The target is a DUF1934 domain-containing protein from Candidatus Coproplasma, possibly a single domain of it: MKVKINIHTAADCGEQNFRTYGELEFSEFGFSVSYRLDGDDCILEFNAVRAVQRRSGRLTFIMEFAEGEETECVLSEGGSNFVFPVFTETLGASISEEGCTLSLDYLQGEERERTALVFIAERWRERDERRVPRRREN

The starting binder is a 116-residue nanobody: QVQLQESGGGLVQAGGSLRLSCVASGRSIRGYIMVWFRQAPGKERKFVAAIFSSNTGSAESVKGRFTISRDNAKNTVHLQMNSLKPEDTAVYYCHSLQQMSPDNYWGKGTQVTVSS

Predicted complex (target, then binder):
């Protein structure tokens, strides 16, 4: 299913909103959404209790979220890894035939920097000939 | 919008030291993963070191020699490079990013040349 995606983040450094386009698929894990962020290939998989985001570009990011648990964000390039802790305070997931939503409140790093995220994927009609990935910004 | 500007590059003899700085403008670097990459002539950009919050990490080839740090008050990231080798010769780039956001910013780079 083709989707229009809106990503909202709120942290101490500010709020951001981003729109992109992708594909929503159903799996045994739950939902799998493939999309692009600034030329990087992303996969977000989630259900009511867990989420995993992979972002593949110059670095590979794997970030896991599990409500009430400490997990990790792992950045890698070649054999080199950089890791920091992630603690998920709340995870909310909703689904319908029209799309899915993931909401997260989590703490990142040793200093426990707070982030709130809302990821909304909505059915996008195929009559629109353009499925344009977001252009890279400078 | 974030703009990144590197400084502190130059020519140094093997065994010497340099300190690179990356000054950000537009937004605070707090909440961003800040990364140093390097690119030798004819090669791909390669990861050098990263910092987020108080967490740091570096590539195996520079571990123990290079230290990344940040100064949030000056909106600046540093790369302290010690025991430099000719193979450290490259253009060094500052990069900022967030995992769940398209905010990917690159500096213009600073040349480091290590003579044998």
């Amino acid at each position: 299913m083709k989707v229009k995606i809106n990503i909202h983040t709120a942290a101490d450094c500010g709020e951001q909103n981003f729109r992109t386009y992708g594909e929503l698929e159903f799996s045994e894990f739950g939902f799998s959404v493939s999309y692009r962020l600034d030329g990087d290939d992303c996969i977000l998989e989630f259900n009511a209790v867990r989420a995993v985001q992979r972002r593949s570009g110059r670095l590979t990011f794997i970030m896991e979220f599990a409500e009430g648990e400490e997990t990790e964000c792992v950045l890698s390039e070649g054999g080199s890894n950089f890791v920091f802790p992630v603690f998920t305070e709340t995870l909310g997931a909703s689904i319908s035939e029209e799309g899915c939503t993931l909401s997260l409140d989590y703490l990142q790093g040793e200093e426990r920097e707070r982030t709130a995220l809302v990821f909304i994927a909505e059915r996008w009609r195929e009559r629109d000939e353009r499925r344009v990935p977001r252009r890279r910004e400078n | 919008q974030v703009q990144l500007q590197e400084s502190g590059g130059g020519l140094v003899q093997a065994g010497g030291s340099l300190r690179l700085s990356c000054v950000a403008s537009g937004r605070s670097i707090r909440g961003y993963i800040m990364v140093w990459f390097r690119q030798a002539p004819g090669k791909e950009r390669k990861f050098v070191a990263a910092i987020f919050s108080s967490n740091t990490g570096s590539a195996e080839s520079v571990k123990g020699r290079f230290t990344i740090s940040r100064d949030n008050a000056k909106n600046t990231v540093h790369l302290q490079m010690n025991s430099l080798k000719p193979e450290d010769t490259a253009v060094y780039y500052c990069h900022s990013l967030q995992q769940m956001s398209p905010d990917n910013y690159w500096g213009k780079g600073t040349q480091v040349t290590v003579s044998s």

The site is largely a strand surface, with hydrophobic target residues such as Phe18, Leu59, Phe61, Met63, Phe82 and Phe84. Loops supply acidic residues, including Asp12, Asp38 and Glu110. The binder reaches it with all three CDRs and some framework. Numbering is sequential along each chain rather than by an antibody scheme.

All structures here are models, and all outcomes are predictions from scoring them, not measurements. Each variant is compared with the baseline, the best design up to that point.

## Position 56

Thr56Arg, in CDR2, is predicted to leave binding about the same. Both side chains only graze the target's Phe82, and the added charge finds no partner. The change is not kept.

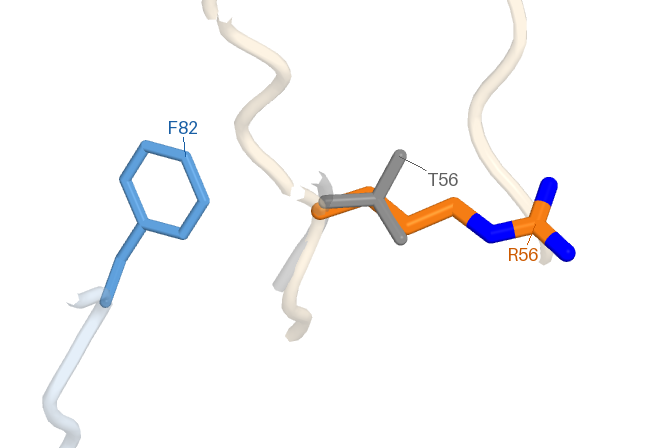
Thr56Arg beside target Phe82, with the old side chain in gray, the new one in orange and target residues in blue. Here and below, any dashes link polar atoms that lie close in one sampled model; the text goes by what most predictions agree on, which may be fewer bonds.

## Positions 27 and 35

Arg27Pro/Val35His, in CDR1, scores far below the baseline and is dropped. Arg27 lightly touches the target's Glu15 and Gln16, while proline makes no lasting contact. Val35 brushes target Leu59, whereas histidine packs against Leu75. The binder also loses Arg30's salt bridge to Asp12 and Leu97's packing on Phe61. Proline may distort the loop, or the polar histidine may suit its hydrophobic surroundings poorly; the pair cannot be separated.

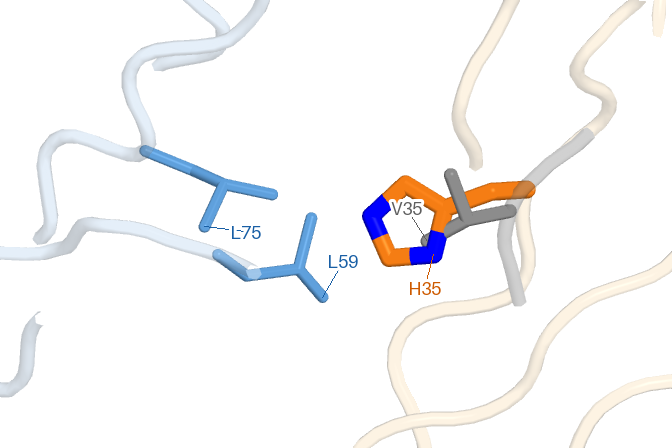
Val35His with target Leu59 and Leu75.

## Positions 52 and 103

Phe52Ser/Asp103Asn is predicted to impair binding severely, so the baseline stands. In CDR2, Phe52 lies against the target's Phe82, Phe84, Gln108 and Gly109, and serine retains only the two phenylalanines. In CDR3, asparagine loses Asp103's hydrogen bond to target Gln16. Reduced aromatic packing and the missing bond are both plausible costs.

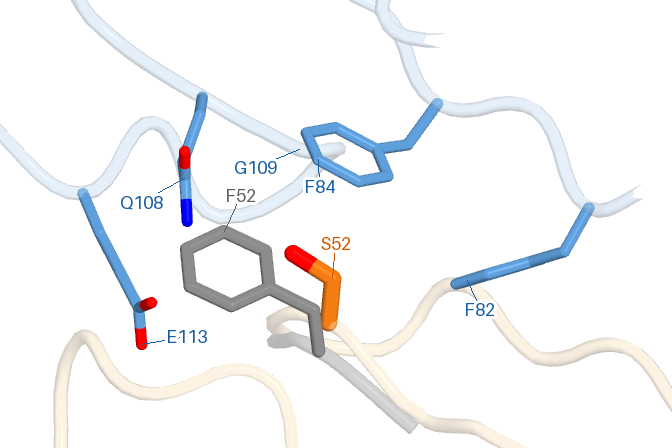
Phe52Ser with target Phe82, Phe84, Gln108, Gly109 and Glu113.

## Positions 31 and 101

Gly31Lys/Ser101Tyr scores level with the baseline and is not kept. In CDR1, Lys31 gives up glycine's backbone hydrogen bond to target Glu113 and forms a salt bridge with Asp12, which binder Arg30 loses. In CDR3, Tyr101 trades serine's hydrogen bond to target Gln16 for one to the Asn17 backbone, and packs broadly, including on Ile7, Thr9 and Phe18. Binder Arg70 loses its salt bridge to Glu113, so gains and losses may cancel.

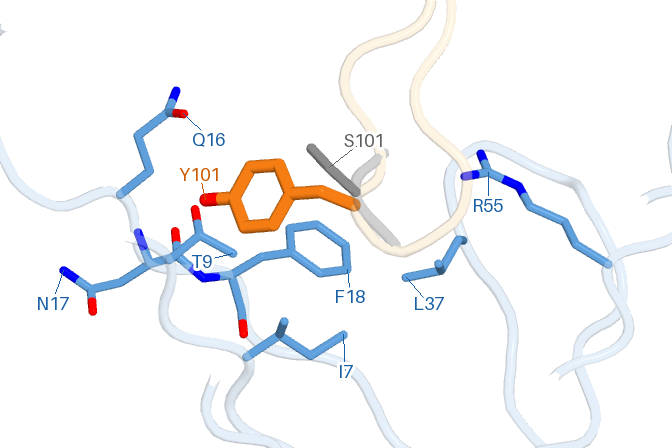
Ser101Tyr with target Ile7, Thr9, Gln16, Asn17 and Phe18.

## Positions 55 and 59

Asn55Lys/Ala59Tyr is much less likely to bind, by the model, and is dropped. In CDR2, Asn55 packs on the target's Phe82, Phe84 and Glu110 and hydrogen-bonds to the Glu110 backbone. Lysine keeps only Phe82, forming no salt bridge despite the acidic loop nearby. Binder residue 59 just skims target Ser80 as either alanine or tyrosine. The contacts point toward position 55, though neither change is tested alone.

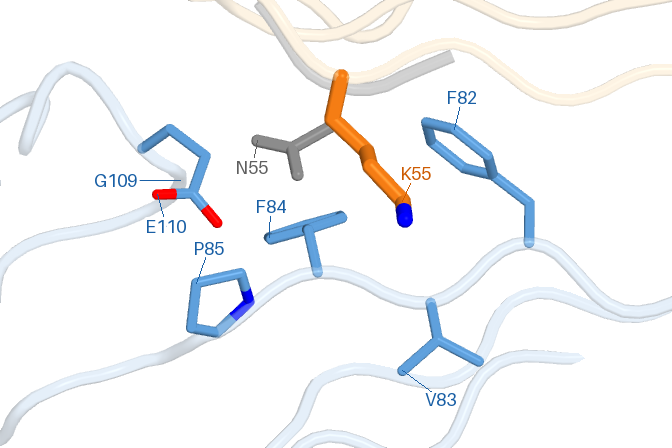
Asn55Lys with target Phe82, Phe84 and Glu110.

## Position 99

Gln99Pro, in CDR3, is predicted to improve binding and becomes the baseline. Proline gives up glutamine's side-chain hydrogen bond to target Gln53 but preserves the backbone bonds to Gln53 and Arg55. It still packs on Phe61 and Met63 and adds Cys73, while binder Met100 gains contact with Met63 and Phe65. A compact nonpolar ring probably suits this hydrophobic patch, and it may also hold the loop in its bound shape.

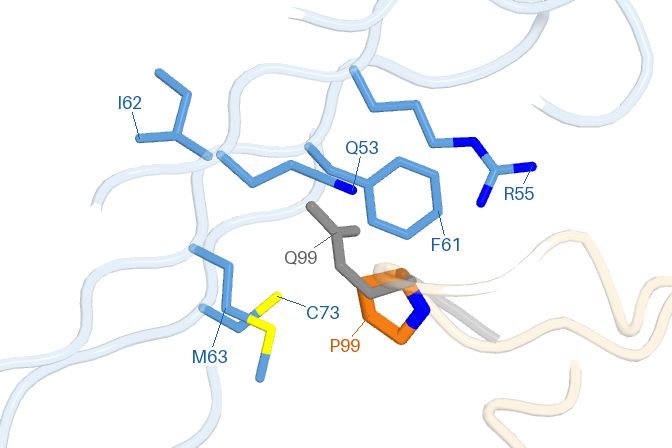
Gln99Pro with target Gln53, Arg55, Phe61, Met63 and Cys73.

## Position 104

Asn104Arg, also in CDR3, scores above the Pro99 baseline and is carried forward. In that baseline, asparagine hardly reaches the target's Asp38 and Arg55. Arginine forms salt bridges with Asp38 and Asp40, packs on Asp38 and hydrogen-bonds to its backbone. These gains apparently outweigh the closeness of the target's positively charged Arg55.

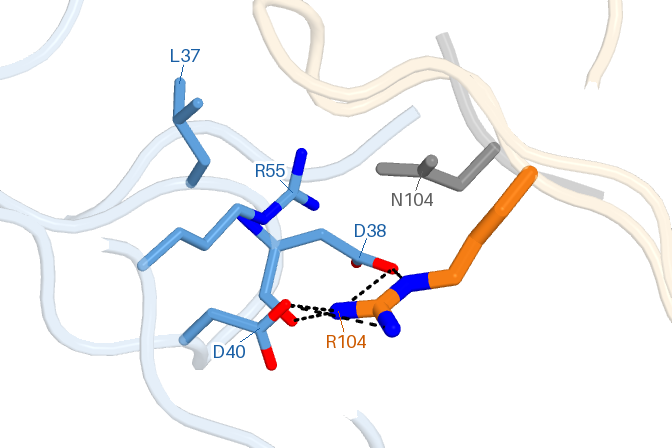
Asn104Arg with target Asp38, Asp40 and Arg55.

## Position 97

Leu97Glu, in CDR3, is computed to be neutral and is not kept. Glutamate retains leucine's packing on target Phe61 and adds Leu59, with no salt bridge. Its methylene groups may stand in for leucine well enough.

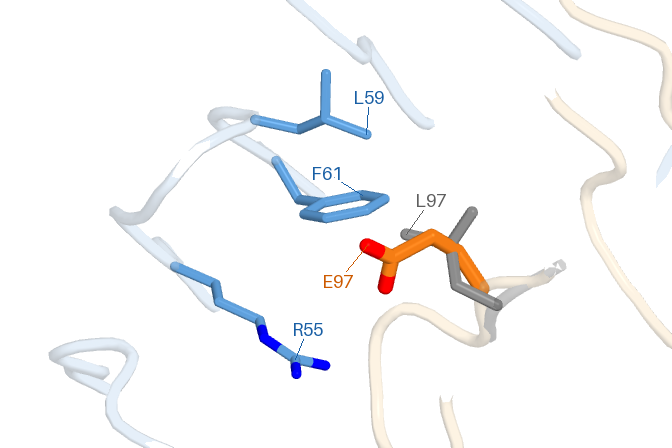
Leu97Glu with target Arg55, Leu59 and Phe61.

## Position 99 again

The predicted effect of Pro99Lys is strongly negative, so proline stays. Lysine keeps the backbone bond to target Arg55, hydrogen-bonds to Gln53, and packs on Phe61, Ile62, Met63 and Cys73. Binder Met100 loses Met63, and some CDR1 packing disappears. Lysine's own contacts look ample, so the likely costs are a charge placed among hydrophobic residues and the loss of proline's rigidity.

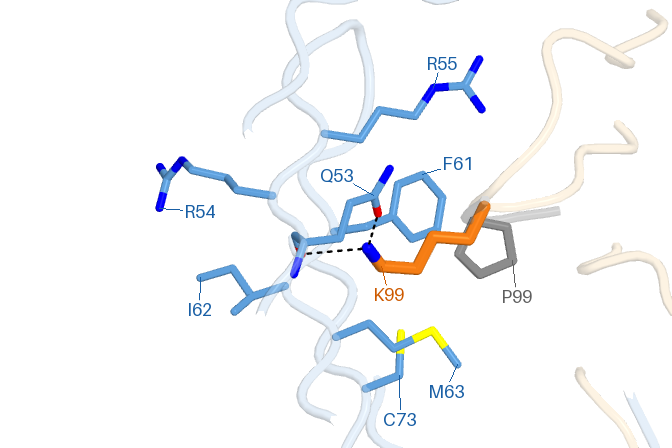
Pro99Lys with target Gln53, Arg55, Phe61, Ile62, Met63 and Cys73.

## Position 102

Pro102Lys, in CDR3, makes no appreciable predicted difference, and the baseline stands. Lysine keeps proline's packing on target Phe18 and swaps Leu37 for Asp38, without forming a salt bridge. This proline appears more replaceable than Pro99.

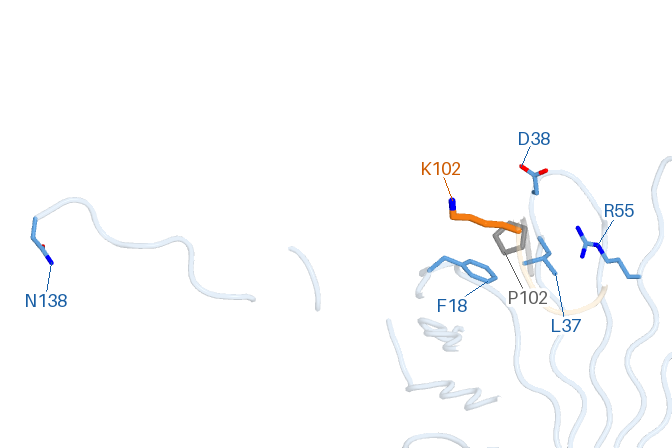
Pro102Lys with target Phe18, Leu37 and Asp38.

## Position 98

Gln98His, in CDR3, is computed to be unfavorable and is dropped. The backbone bond to target Arg55 survives, but glutamine's hydrogen bond to Gln16 does not, perhaps because the stiffer histidine cannot reach the same geometry. The binder also loses Pro99's packing on Cys73, Tyr32's on Cys13 and Arg70's salt bridge to Glu113.

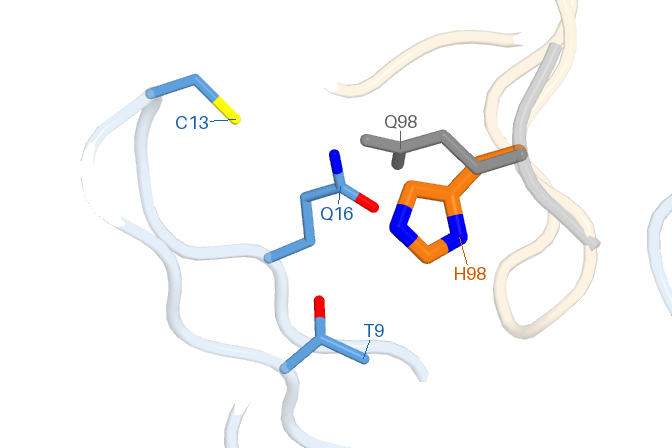
Gln98His with target Thr9, Cys13 and Gln16.

## Position 32

Tyr32Thr, in CDR1, scores below the baseline and is not kept. Both residues pack against target Cys13, so the contacts do not explain the drop. The larger ring may fill space or support the loop better.

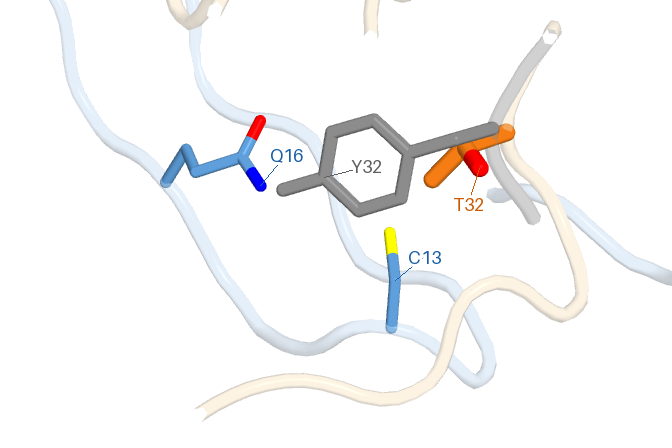
Tyr32Thr with target Cys13 and Gln16.

## Positions 32 and 99

Tyr32Gln/Pro99Gln is predicted to impair binding and is dropped. Gln32 only brushes target Cys13. Gln99 lacks proline's packing on Cys73 and its backbone bond to Gln53, and binder Met100 loses Met63 and Phe65. This agrees with the earlier preference for Pro99, although either change could contribute.

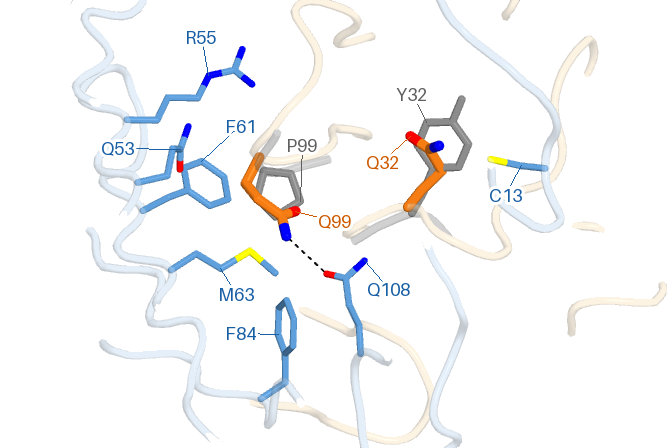
Tyr32Gln/Pro99Gln with target Cys13, Gln53, Arg55, Phe61 and Met63.

## Position 32 again

Tyr32Lys is less likely to bind, by the model, so tyrosine stays. Lysine loses target Cys13 and finds no stable partner, while binder Arg30 stops packing on Glu113. Together with the threonine and glutamine variants, this suggests that the aromatic ring offers something smaller or more flexible polar side chains do not.

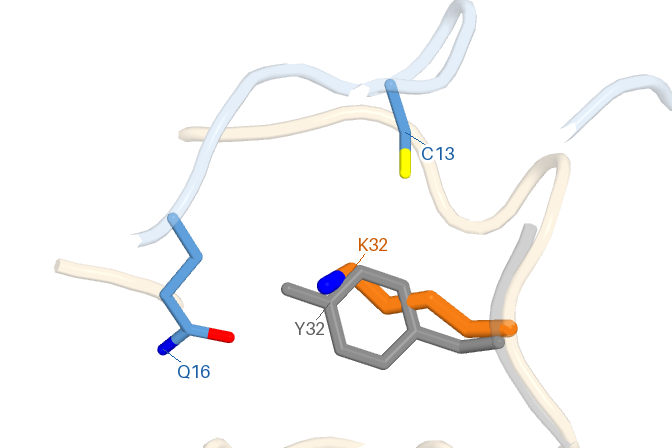
Tyr32Lys with target Cys13 and Gln16.

## Positions 54 and 101

The predicted effect of Ser54Gly/Ser101Thr is positive, and both changes are kept. Gly54 gives up serine's hydrogen bond to target Glu111, but neighboring Ser53 gains bonds to the backbone of Gln108 and Glu110. Glycine's flexibility may let CDR2 settle against that loop. Thr101 keeps the backbone bond to target Arg55 and exchanges a hydrogen bond to Gln16 for packing on Phe18, plausibly through its added methyl group. Neither change can be credited alone.

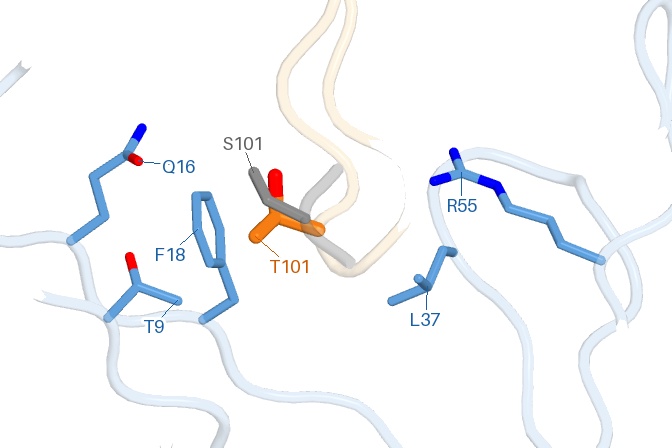
Ser101Thr with target Gln16, Phe18 and Arg55.

## The resulting design

The best design carries Ser54Gly/Gln99Pro/Ser101Thr/Asn104Arg. It scores far above the start, and its interface is predicted with confidence.

Its sequence is: QVQLQESGGGLVQAGGSLRLSCVASGRSIRGYIMVWFRQAPGKERKFVAAIFSGNTGSAESVKGRFTISRDNAKNTVHLQMNSLKPEDTAVYYCHSLQPMTPDRYWGKGTQVTVSS

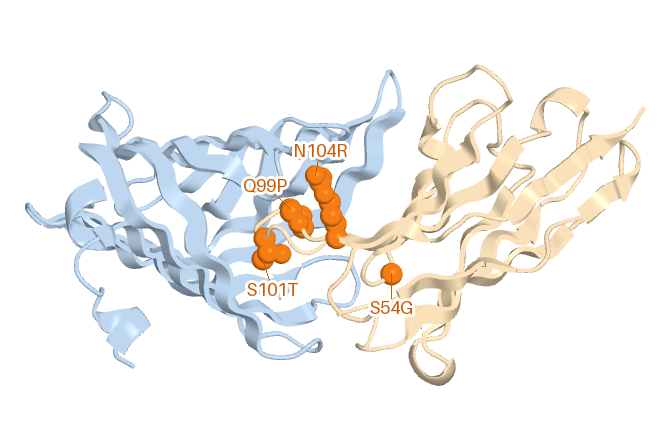
The whole complex, with the target in pale blue, the binder in pale orange and side chains that differ from the start as orange spheres.

## What the target favors

The predictions favor a CDR3 whose backbone hydrogen-bonds to the target's Gln53 and Arg55, with Pro99 and Met100 covering the hydrophobic patch around Phe61, Met63 and Phe65. They also favor a long, positive side chain at binder position 104, facing Asp38 and Asp40, and glutamine at 98, bonding to Gln16. In CDR1, tyrosine is preferred at 32, beside target Cys13.

Evidence from paired changes is less specific. It supports keeping aromatic Phe52 and compact, polar Asn55 against the target's Phe82 and Phe84, keeping Asp103 near Gln16, and combining Gly54 with Thr101. Binder positions 56, 97 and 102 tolerate the charged residues tried, without predicted gain.

The predictions argue against lysine at 99, histidine at 98, threonine or lysine at 32, and the pairs Arg27Pro/Val35His, Phe52Ser/Asp103Asn and Asn55Lys/Ala59Tyr. Although the site has many acidic residues, added positive charge is predicted to help only at 104, where it forms new salt bridges without displacing existing ones.